Side-chain changes in a minibinder against an XRE family transcriptional regulator

A binder for this site on an XRE family transcriptional regulator has to cover greasy side chains while accommodating the charged ones beside them. The largely helical surface mixes leucine and isoleucine with arginine, lysine and glutamate, and burying a charge without a partner is generally costly. All structures here are models, and every verdict on whether binding improves, declines or holds comes from computation, not measurement.

Target sequence: MDSASELRERVKTMRRSAMAAALRNINLHVFKSKASAKQLSEYVADRLEVEPIEVRLWLIGEGVPESHVAGLLAVLNENSVWARHQLLPSERLAKAYEEDLYA

Starting binder, 74 residues: NIFSKALKMVKEAKEKGLTKKEFVKMLEKFVKKNESEFRREFGKNRKKYEKLFMFDYVEMFENGTDIDEIEELL

Computed backbone of the complex, before any changes:
Amino acid sequence: MDSASELRERVKTMRRSAMAAALRNINLHVFKSKASAKQLSEYVADRLEVEPIEVRLWLIGEGVPESHVAGLLAVLNENSVWARHQLLPSERLAKAYEEDLYA
Amino acid sequence: NIFSKALKMVKEAKEKGLTKKEFVKMLEKFVKKNESEFRREFGKNRKKYEKLFMFDYVEMFENGTDIDEIEELL
Repeated sequence: MDSASELRERVKTMRRSAMAAALRNINLHVFKSKASAKQLSEYVADRLEVEPIEVRLWLIGEGVPESHVAGLLAVLNENSVWARHQLLPSERLAKAYEEDLYA
Repeated sequence: NIFSKALKMVKEAKEKGLTKKEFVKMLEKFVKKNESEFRREFGKNRKKYEKLFMFDYVEMFENGTDIDEIEELL
């Protein structure tokens, strides 16, 4: 696998992890960490006007799609401070994290 | 559910040192065995969502470093 492909794979992993962190944040602040996975996906899906299955597909895939970033940020920012780059880290940001891991 | 079961399959396959080809075959058997569940979950978009499901779990098998943190959210 070439370097560009490796970086794209790492960006996907970072975006997936960011989605997981976003759901945990919502669980913490909205549900006091008591929601089930099903309740979380349903809550987010309802707020973003998507199907709950799509939220689960995001979680195993590439995180929140760009078309829904603003909506998810609005949900997160009701109780937290999140920026776009925390949900959609760039290739440049992924590269910086990789360098830190090898330092 | 099919998402958490497939994630456990990724973990087991990595622990056993399976090849990509072996994991794909395992996952294809899983999808076939659970056909009714996939029909119920994915509805009329089944073909599209099954492709994404297969692709994403193979990617996690090959490159995933965040499997445990996702598992409880599925």

Mutations are always in the binder. Each trial is built on and compared with the reference, the best design up to that point, which is initially the starting binder.

Trial 1 is Glu59Gln + Thr65Val. Glu59, in the binder's third helix, lies near the like-charged target Glu9, while Thr65, in the following loop, grazes target Thr13. Predicted binding is weaker. Gln59 hardly reaches Glu9, and Val65 settles against target Arg16, which loses its packing with binder Met60 and Ile70. That loss may outweigh any relief of repulsion, though the two mutations cannot be separated.

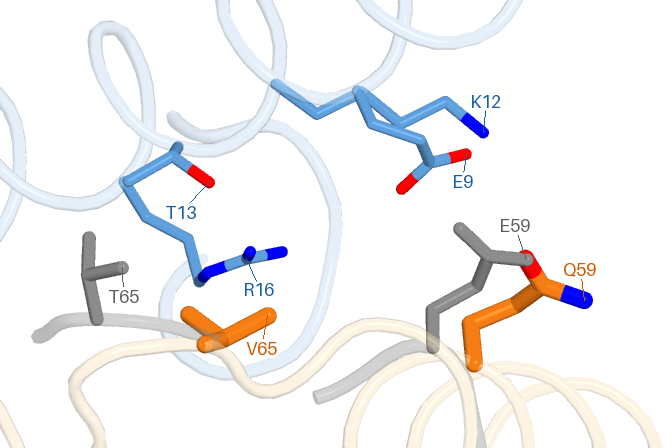
Glu59Gln + Thr65Val near target Glu9, Lys12, Thr13 and Arg16, with old side chains gray, new ones orange and target residues blue. Throughout, dashed lines are the polar contacts of just the one model drawn; the text counts only contacts that most of the models share.

Trial 2, Glu59Arg, reverses the charge facing target Glu9. It comes out ahead in the prediction and becomes the reference. Arg59 packs against Glu9, forms a salt bridge with target Glu62 and hydrogen-bonds to the backbone of target Gly61. Replacing repulsion with attraction probably explains the gain, despite the nearby positive charges of target Lys12 and Arg16.

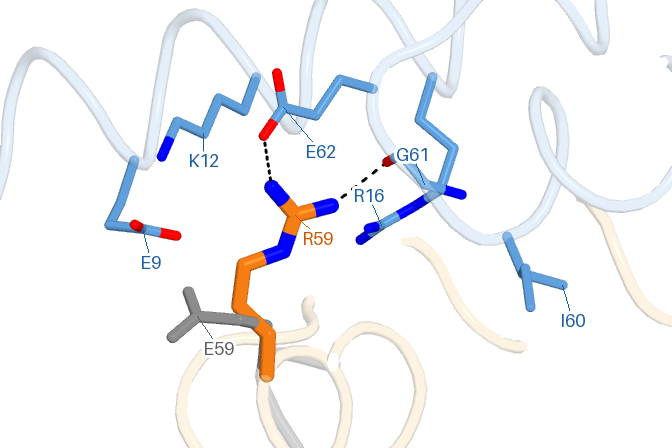
Glu59Arg with target Glu9, Lys12, Arg16, Gly61 and Glu62.

Trial 3 combines Tyr57Val + Glu72Trp + Leu73Phe. Tyr57 rests on target Ile60; in the fourth helix, Glu72 pairs with target Arg24 and Leu73 lies against target Ala20, Leu23, Arg24 and Leu59. Predicted binding is essentially unchanged, so the reference stays. Both new aromatics reach target Leu40, but the salt bridge disappears and Val57 scarcely meets Ile60. Gains and losses may cancel.

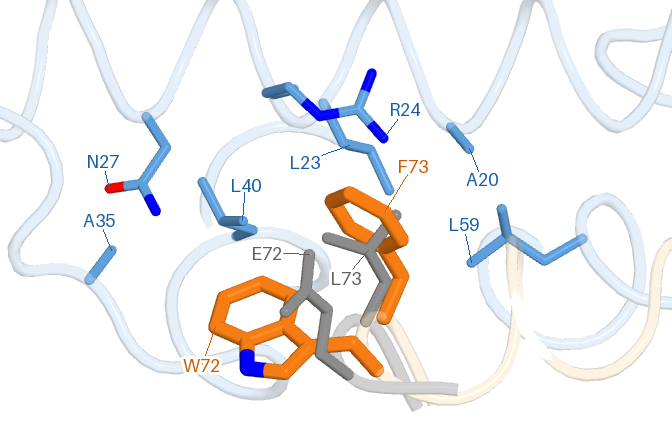
Leu73Phe and Glu72Trp with target Ala20, Leu23, Arg24, Leu40 and Leu59.

Trial 4, Phe53Trp + Tyr57Phe, alters two rings in the third helix, the first brushing target Leu57 and Ile60 and the second packed against Ile60. The design scores level with the reference and is not kept. Trp53 remains peripheral and Phe57 preserves the packing, suggesting that the tyrosine hydroxyl contributes little.

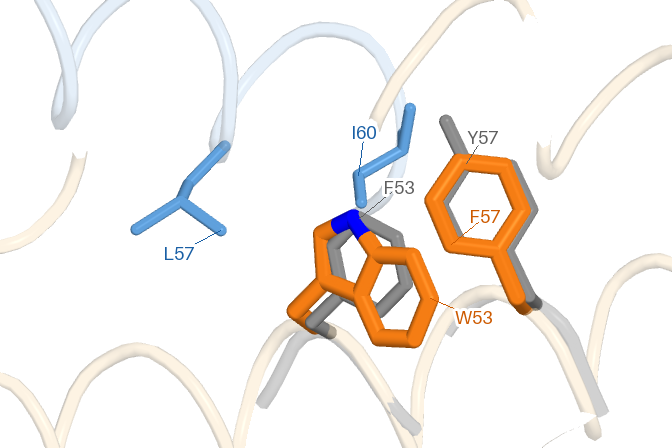
Phe53Trp + Tyr57Phe beside target Leu57 and Ile60.

Trial 5 introduces Asp56Ala + Asn63Phe. Asp56, in the third helix, lies against target Ile60 and Gly61, and loop residue Asn63 has only glancing contact with target Met1 and Glu9. The pair is predicted to bind better and is carried forward. Ala56 retains the Ile60 contact and Phe63 packs against Met1 and Glu9, although binder Glu41 loses its salt bridge to target Arg56. Removing a carboxylate from a greasy surface could help, as could the added ring.

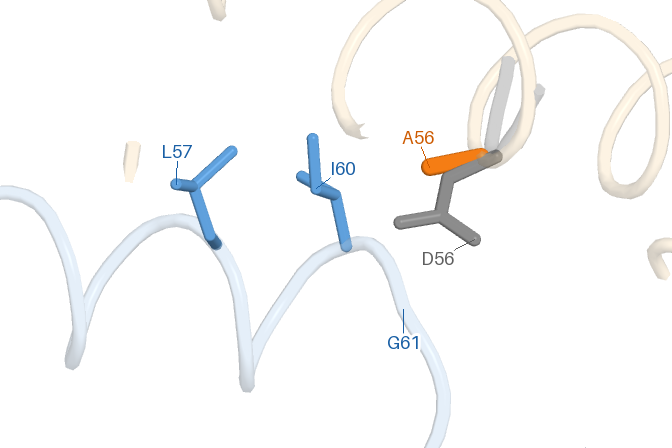
Asp56Ala with target Leu57, Ile60 and Gly61.

Trial 6 tests Glu35Ile at a second-helix position with no persistent target contact. The prediction hardly moves, and the reference stands. The isoleucine also finds no partner, as might be expected away from the interface.

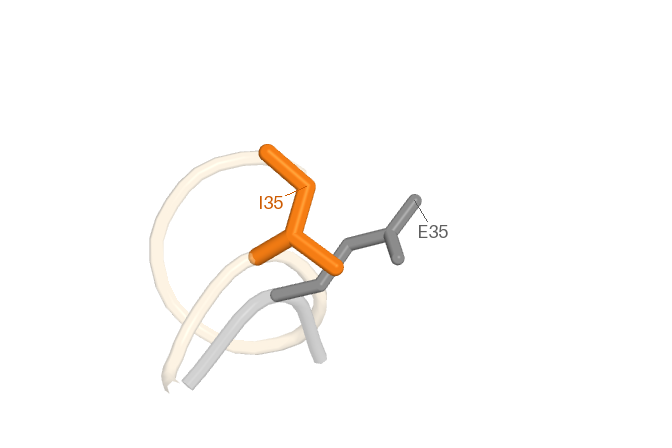
Glu35Ile, with no target residue close enough to be drawn.

Trial 7 is Asp66Gln + Ile70Met. Loop residue Asp66 forms a salt bridge with target Arg16, hydrogen-bonds to target Ser17 and touches target Thr13, while Ile70, in the fourth helix, meets target Leu59. This design scores below the reference. Met70 packs against Arg16 and Leu59, but Gln66 makes no lasting contact, and binder Glu69 loses its hydrogen bond to Ser17. Loss of this polar network is the likelier cause, though neither mutation is tested alone.

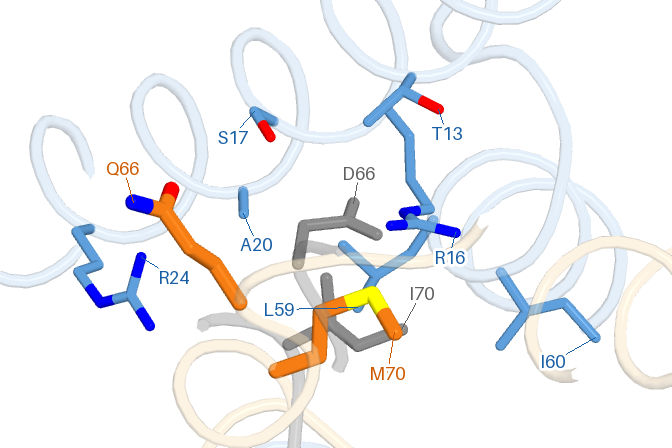
Asp66Gln + Ile70Met with target Thr13, Arg16, Ser17 and Leu59.

Trial 8, Glu41Gln, neutralizes a second-helix residue that now only skims target Ile53 and Arg56. Predicted binding is comparable, and Glu41 is retained. The glutamine is equally marginal, so the charge seems dispensable with its salt bridge already gone.

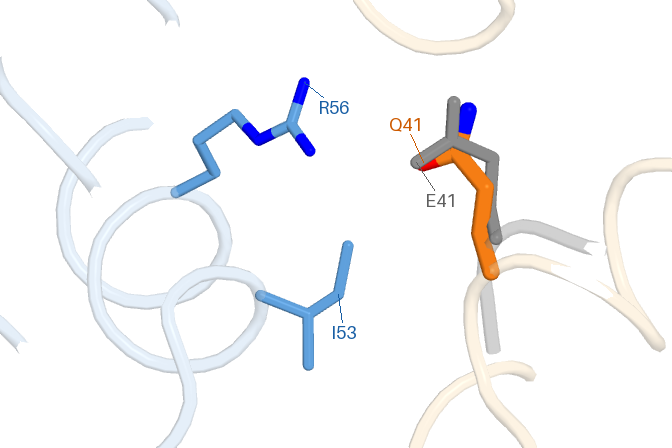
Glu41Gln near target Ile53 and Arg56.

Trial 9 joins Ser4Lys + Glu35Ile + Leu73Tyr. Of the old residues, only Leu73 engages the target, at Ala20, Leu23, Arg24 and Leu59. The result ties with the reference, which is kept. Lys4 and Ile35 stay clear of the target, and Tyr73 exchanges target Leu59 for Leu40. As in trial 3, this patch appears to accept a ring without evident benefit.

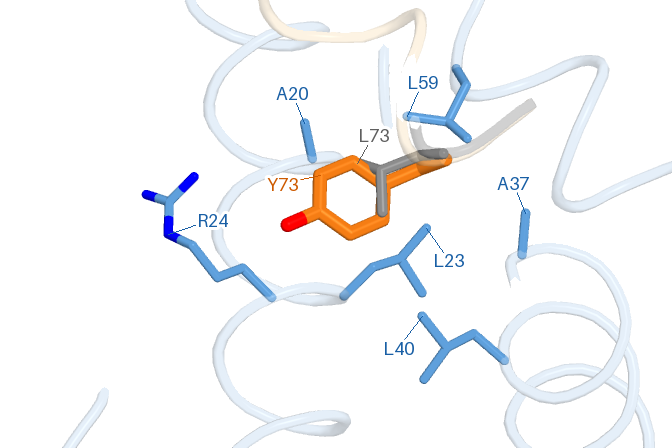
Leu73Tyr with target Ala20, Leu23, Arg24, Leu40 and Leu59.

Trial 10, Phe42Tyr, adds a hydroxyl to a second-helix ring that sits against target Ile53. Predicted binding is far weaker. Tyr42 still touches Ile53, and the scattered changes elsewhere, including loss of the hydrogen bond from binder Asp66 to target Ser17, do not explain so large a drop. One possibility is that the hydroxyl is buried without a partner.

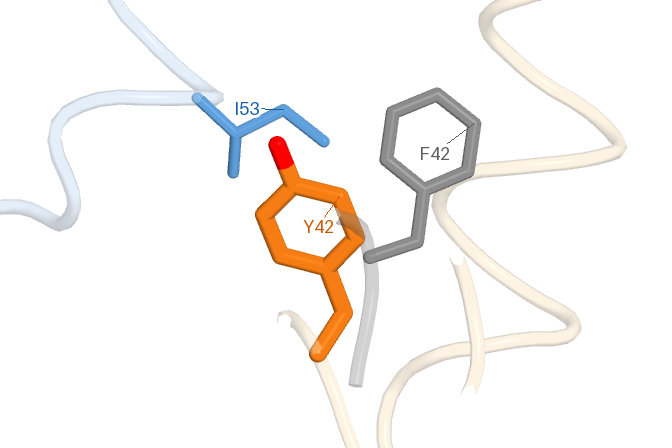
Phe42Tyr against target Ile53.

Trial 11, Ala56Leu, enlarges the small side chain resting on target Ile60. The design comes out far behind in the prediction. Leu56 only grazes Ile60; binder Phe3 and Tyr49 lose target Leu57, and binder Tyr57 loses Ile60. New contacts form through binder Lys48 and Leu52, suggesting that the helix shifts because leucine does not fit where alanine did.

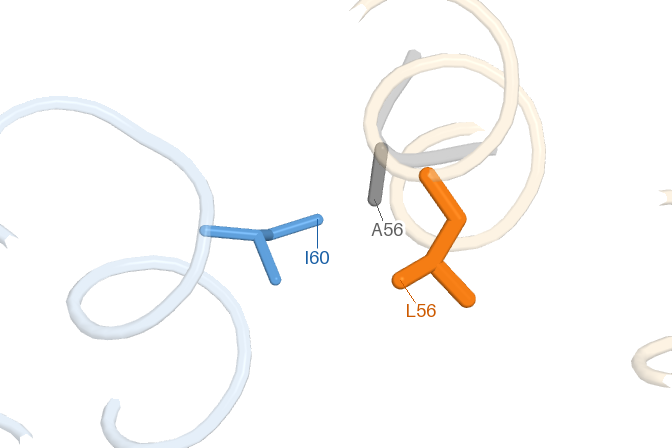
Ala56Leu near target Ile60, with the old binder laid onto the new pose.

Trial 12 makes Phe55Tyr in the third helix, where the phenylalanine just reaches target Glu62. No clear change in binding is predicted, and the mutation is dropped. Tyr55 hydrogen-bonds to target Lys12 and Glu62, but such bonds may merely replace those made to water.

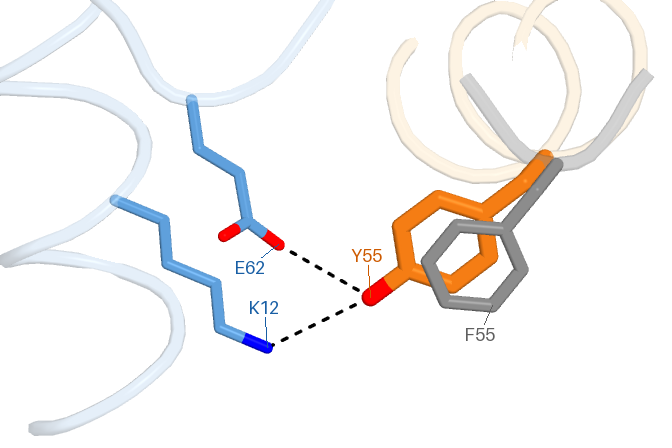
Phe55Tyr with target Lys12 and Glu62.

Trial 13 is Glu12Lys + Gly64Pro + Thr65Glu. Binder Glu12, in the first helix, has no stable target contact, while loop residues Gly64 and Thr65 lightly touch target Arg16 and Thr13, respectively. Predicted binding is stronger, making this the reference. Glu65 forms a salt bridge with target Arg10, and binder Phe63 gains packing against Arg10 and a backbone hydrogen bond to Arg16. Neither the new lysine nor Pro64 holds a target contact. Proline may stiffen the loop, but the credit cannot be divided.

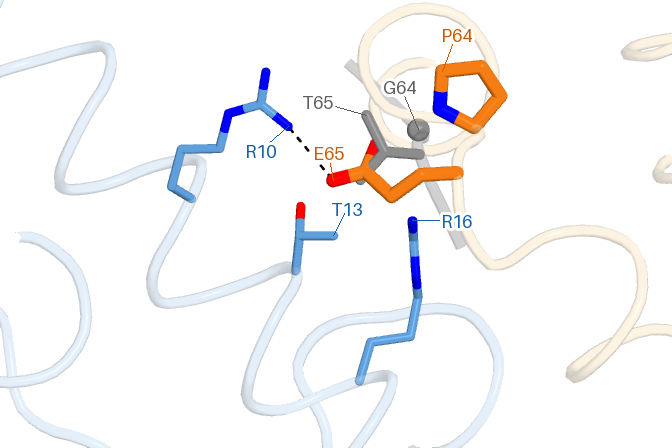
Thr65Glu and Gly64Pro with target Arg10, Thr13 and Arg16.

Trial 14, Phe55Lys + Glu65Ser, replaces a ring that now lacks steady target contact and the glutamate paired with target Arg10. It scores above the reference and takes its place. Lys55 just reaches target Glu62 and Ser65 brushes target Thr13, while binder Leu52 gains target Leu57 and binder Asp66 gains a hydrogen bond to the backbone of target Ser17. Lysine may suit the acidic neighborhood, and the Arg10 salt bridge appears unnecessary.

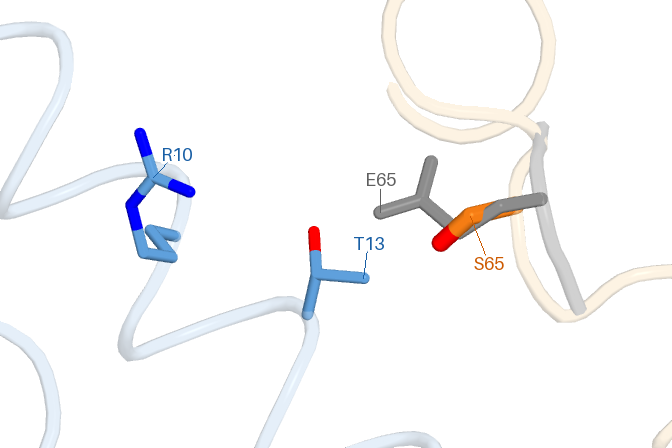
Glu65Ser near target Arg10 and Thr13.

Trial 15 introduces Ala56Tyr + Arg59Tyr. Ala56 rests on target Ile60, and Arg59 now forms a salt bridge with target Glu9 and packs against target Lys12. The pair is predicted to bind worse. Contacts nevertheless multiply: Tyr56 spreads over target Leu57, Ile60, Gly61 and Glu62, and Tyr59 hydrogen-bonds to Glu9 and lies along target Lys12, Thr13 and Arg16. They apparently cannot offset the lost charge pair, crowding at position 56, or both.

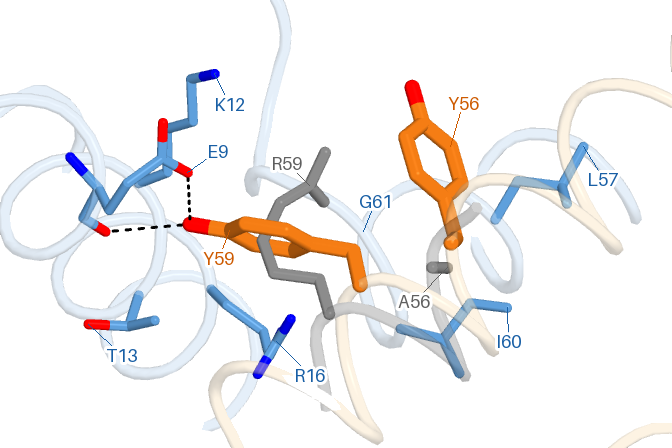
Ala56Tyr + Arg59Tyr with target Glu9, Lys12, Thr13, Arg16, Leu57, Ile60 and Gly61.

Trial 16 is Asn1Glu + Phe42Trp. The terminal Asn1 skims target Arg56, and Phe42 packs against target Ile53. Predicted binding stays about the same, as does the reference. Glu1 remains marginal and Trp42 keeps the Ile53 contact. Tolerance of this larger ring suggests that the tyrosine in trial 10 suffers from its hydroxyl more than its size.

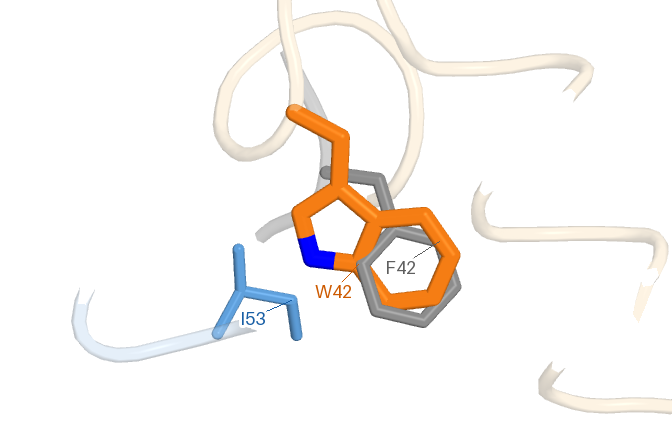
Phe42Trp against target Ile53.

Trial 17 combines Ala56Gln + Leu74Phe. Both old residues touch target Ile60, and the terminal Leu74 also makes a backbone hydrogen bond to target Arg56. The design falls behind in the prediction. Gln56 meets target Ile60 and Gly61, and Phe74 packs against target Arg56, Leu59 and Ile60 without that hydrogen bond. Target Arg16 loses its bonds to binder Phe63 and Asp66, though it gains one to Ser65. Bulk at position 56 is again a suspect, but Phe74 may contribute.

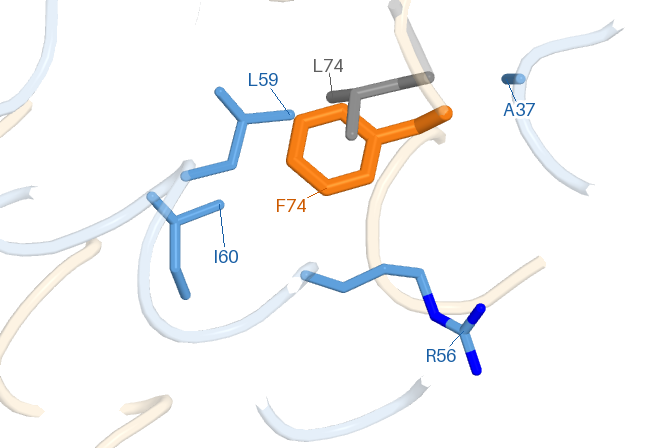
Leu74Phe with target Ala37, Arg56, Leu59 and Ile60.

The best design overall is that of trial 14, which carries Glu12Lys + Phe55Lys + Asp56Ala + Glu59Arg + Asn63Phe + Gly64Pro + Thr65Ser. It is predicted to bind far better than the starting binder, and its interface is modelled with confidence.

Final binder: NIFSKALKMVKKAKEKGLTKKEFVKMLEKFVKKNESEFRREFGKNRKKYEKLFMKAYVRMFEFPSDIDEIEELL

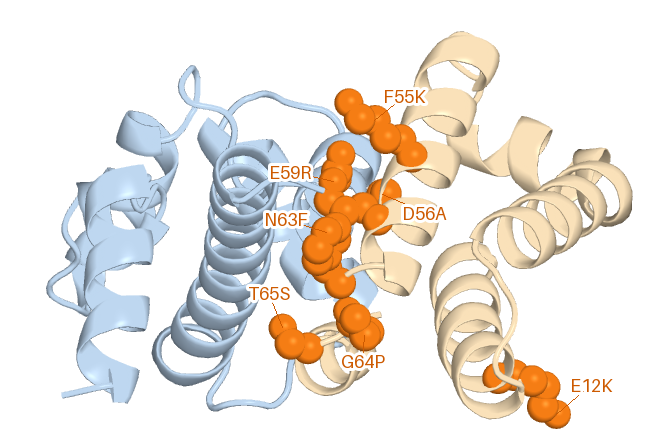
The whole final complex, with the target pale blue, the binder pale orange and side chains that differ from the start as orange spheres.

The predictions favor a binder that covers target Ile53, Leu57 and Ile60 with largely nonpolar side chains, here binder Phe3, Phe42, Tyr49, Leu52, Ala56, Tyr57 and Met60. Binder position 56 does best as alanine, and position 42 accepts phenylalanine or tryptophan. Binder Ile70 and Leu73 extend the cover to the patch around target Ala20, Leu23 and Leu59, where a ring at position 73 brings no evident gain. At the polar edge, the models favor arginine at binder position 59 facing target Glu9 and aspartate at position 66 facing target Arg16 and Ser17. Binder Phe63 and Pro64 also belong to improved designs, although neither is tested alone. The predictions argue against an acid at position 59, tyrosine at 42, larger side chains at 56, and trading well-placed charge pairs for more extensive contact.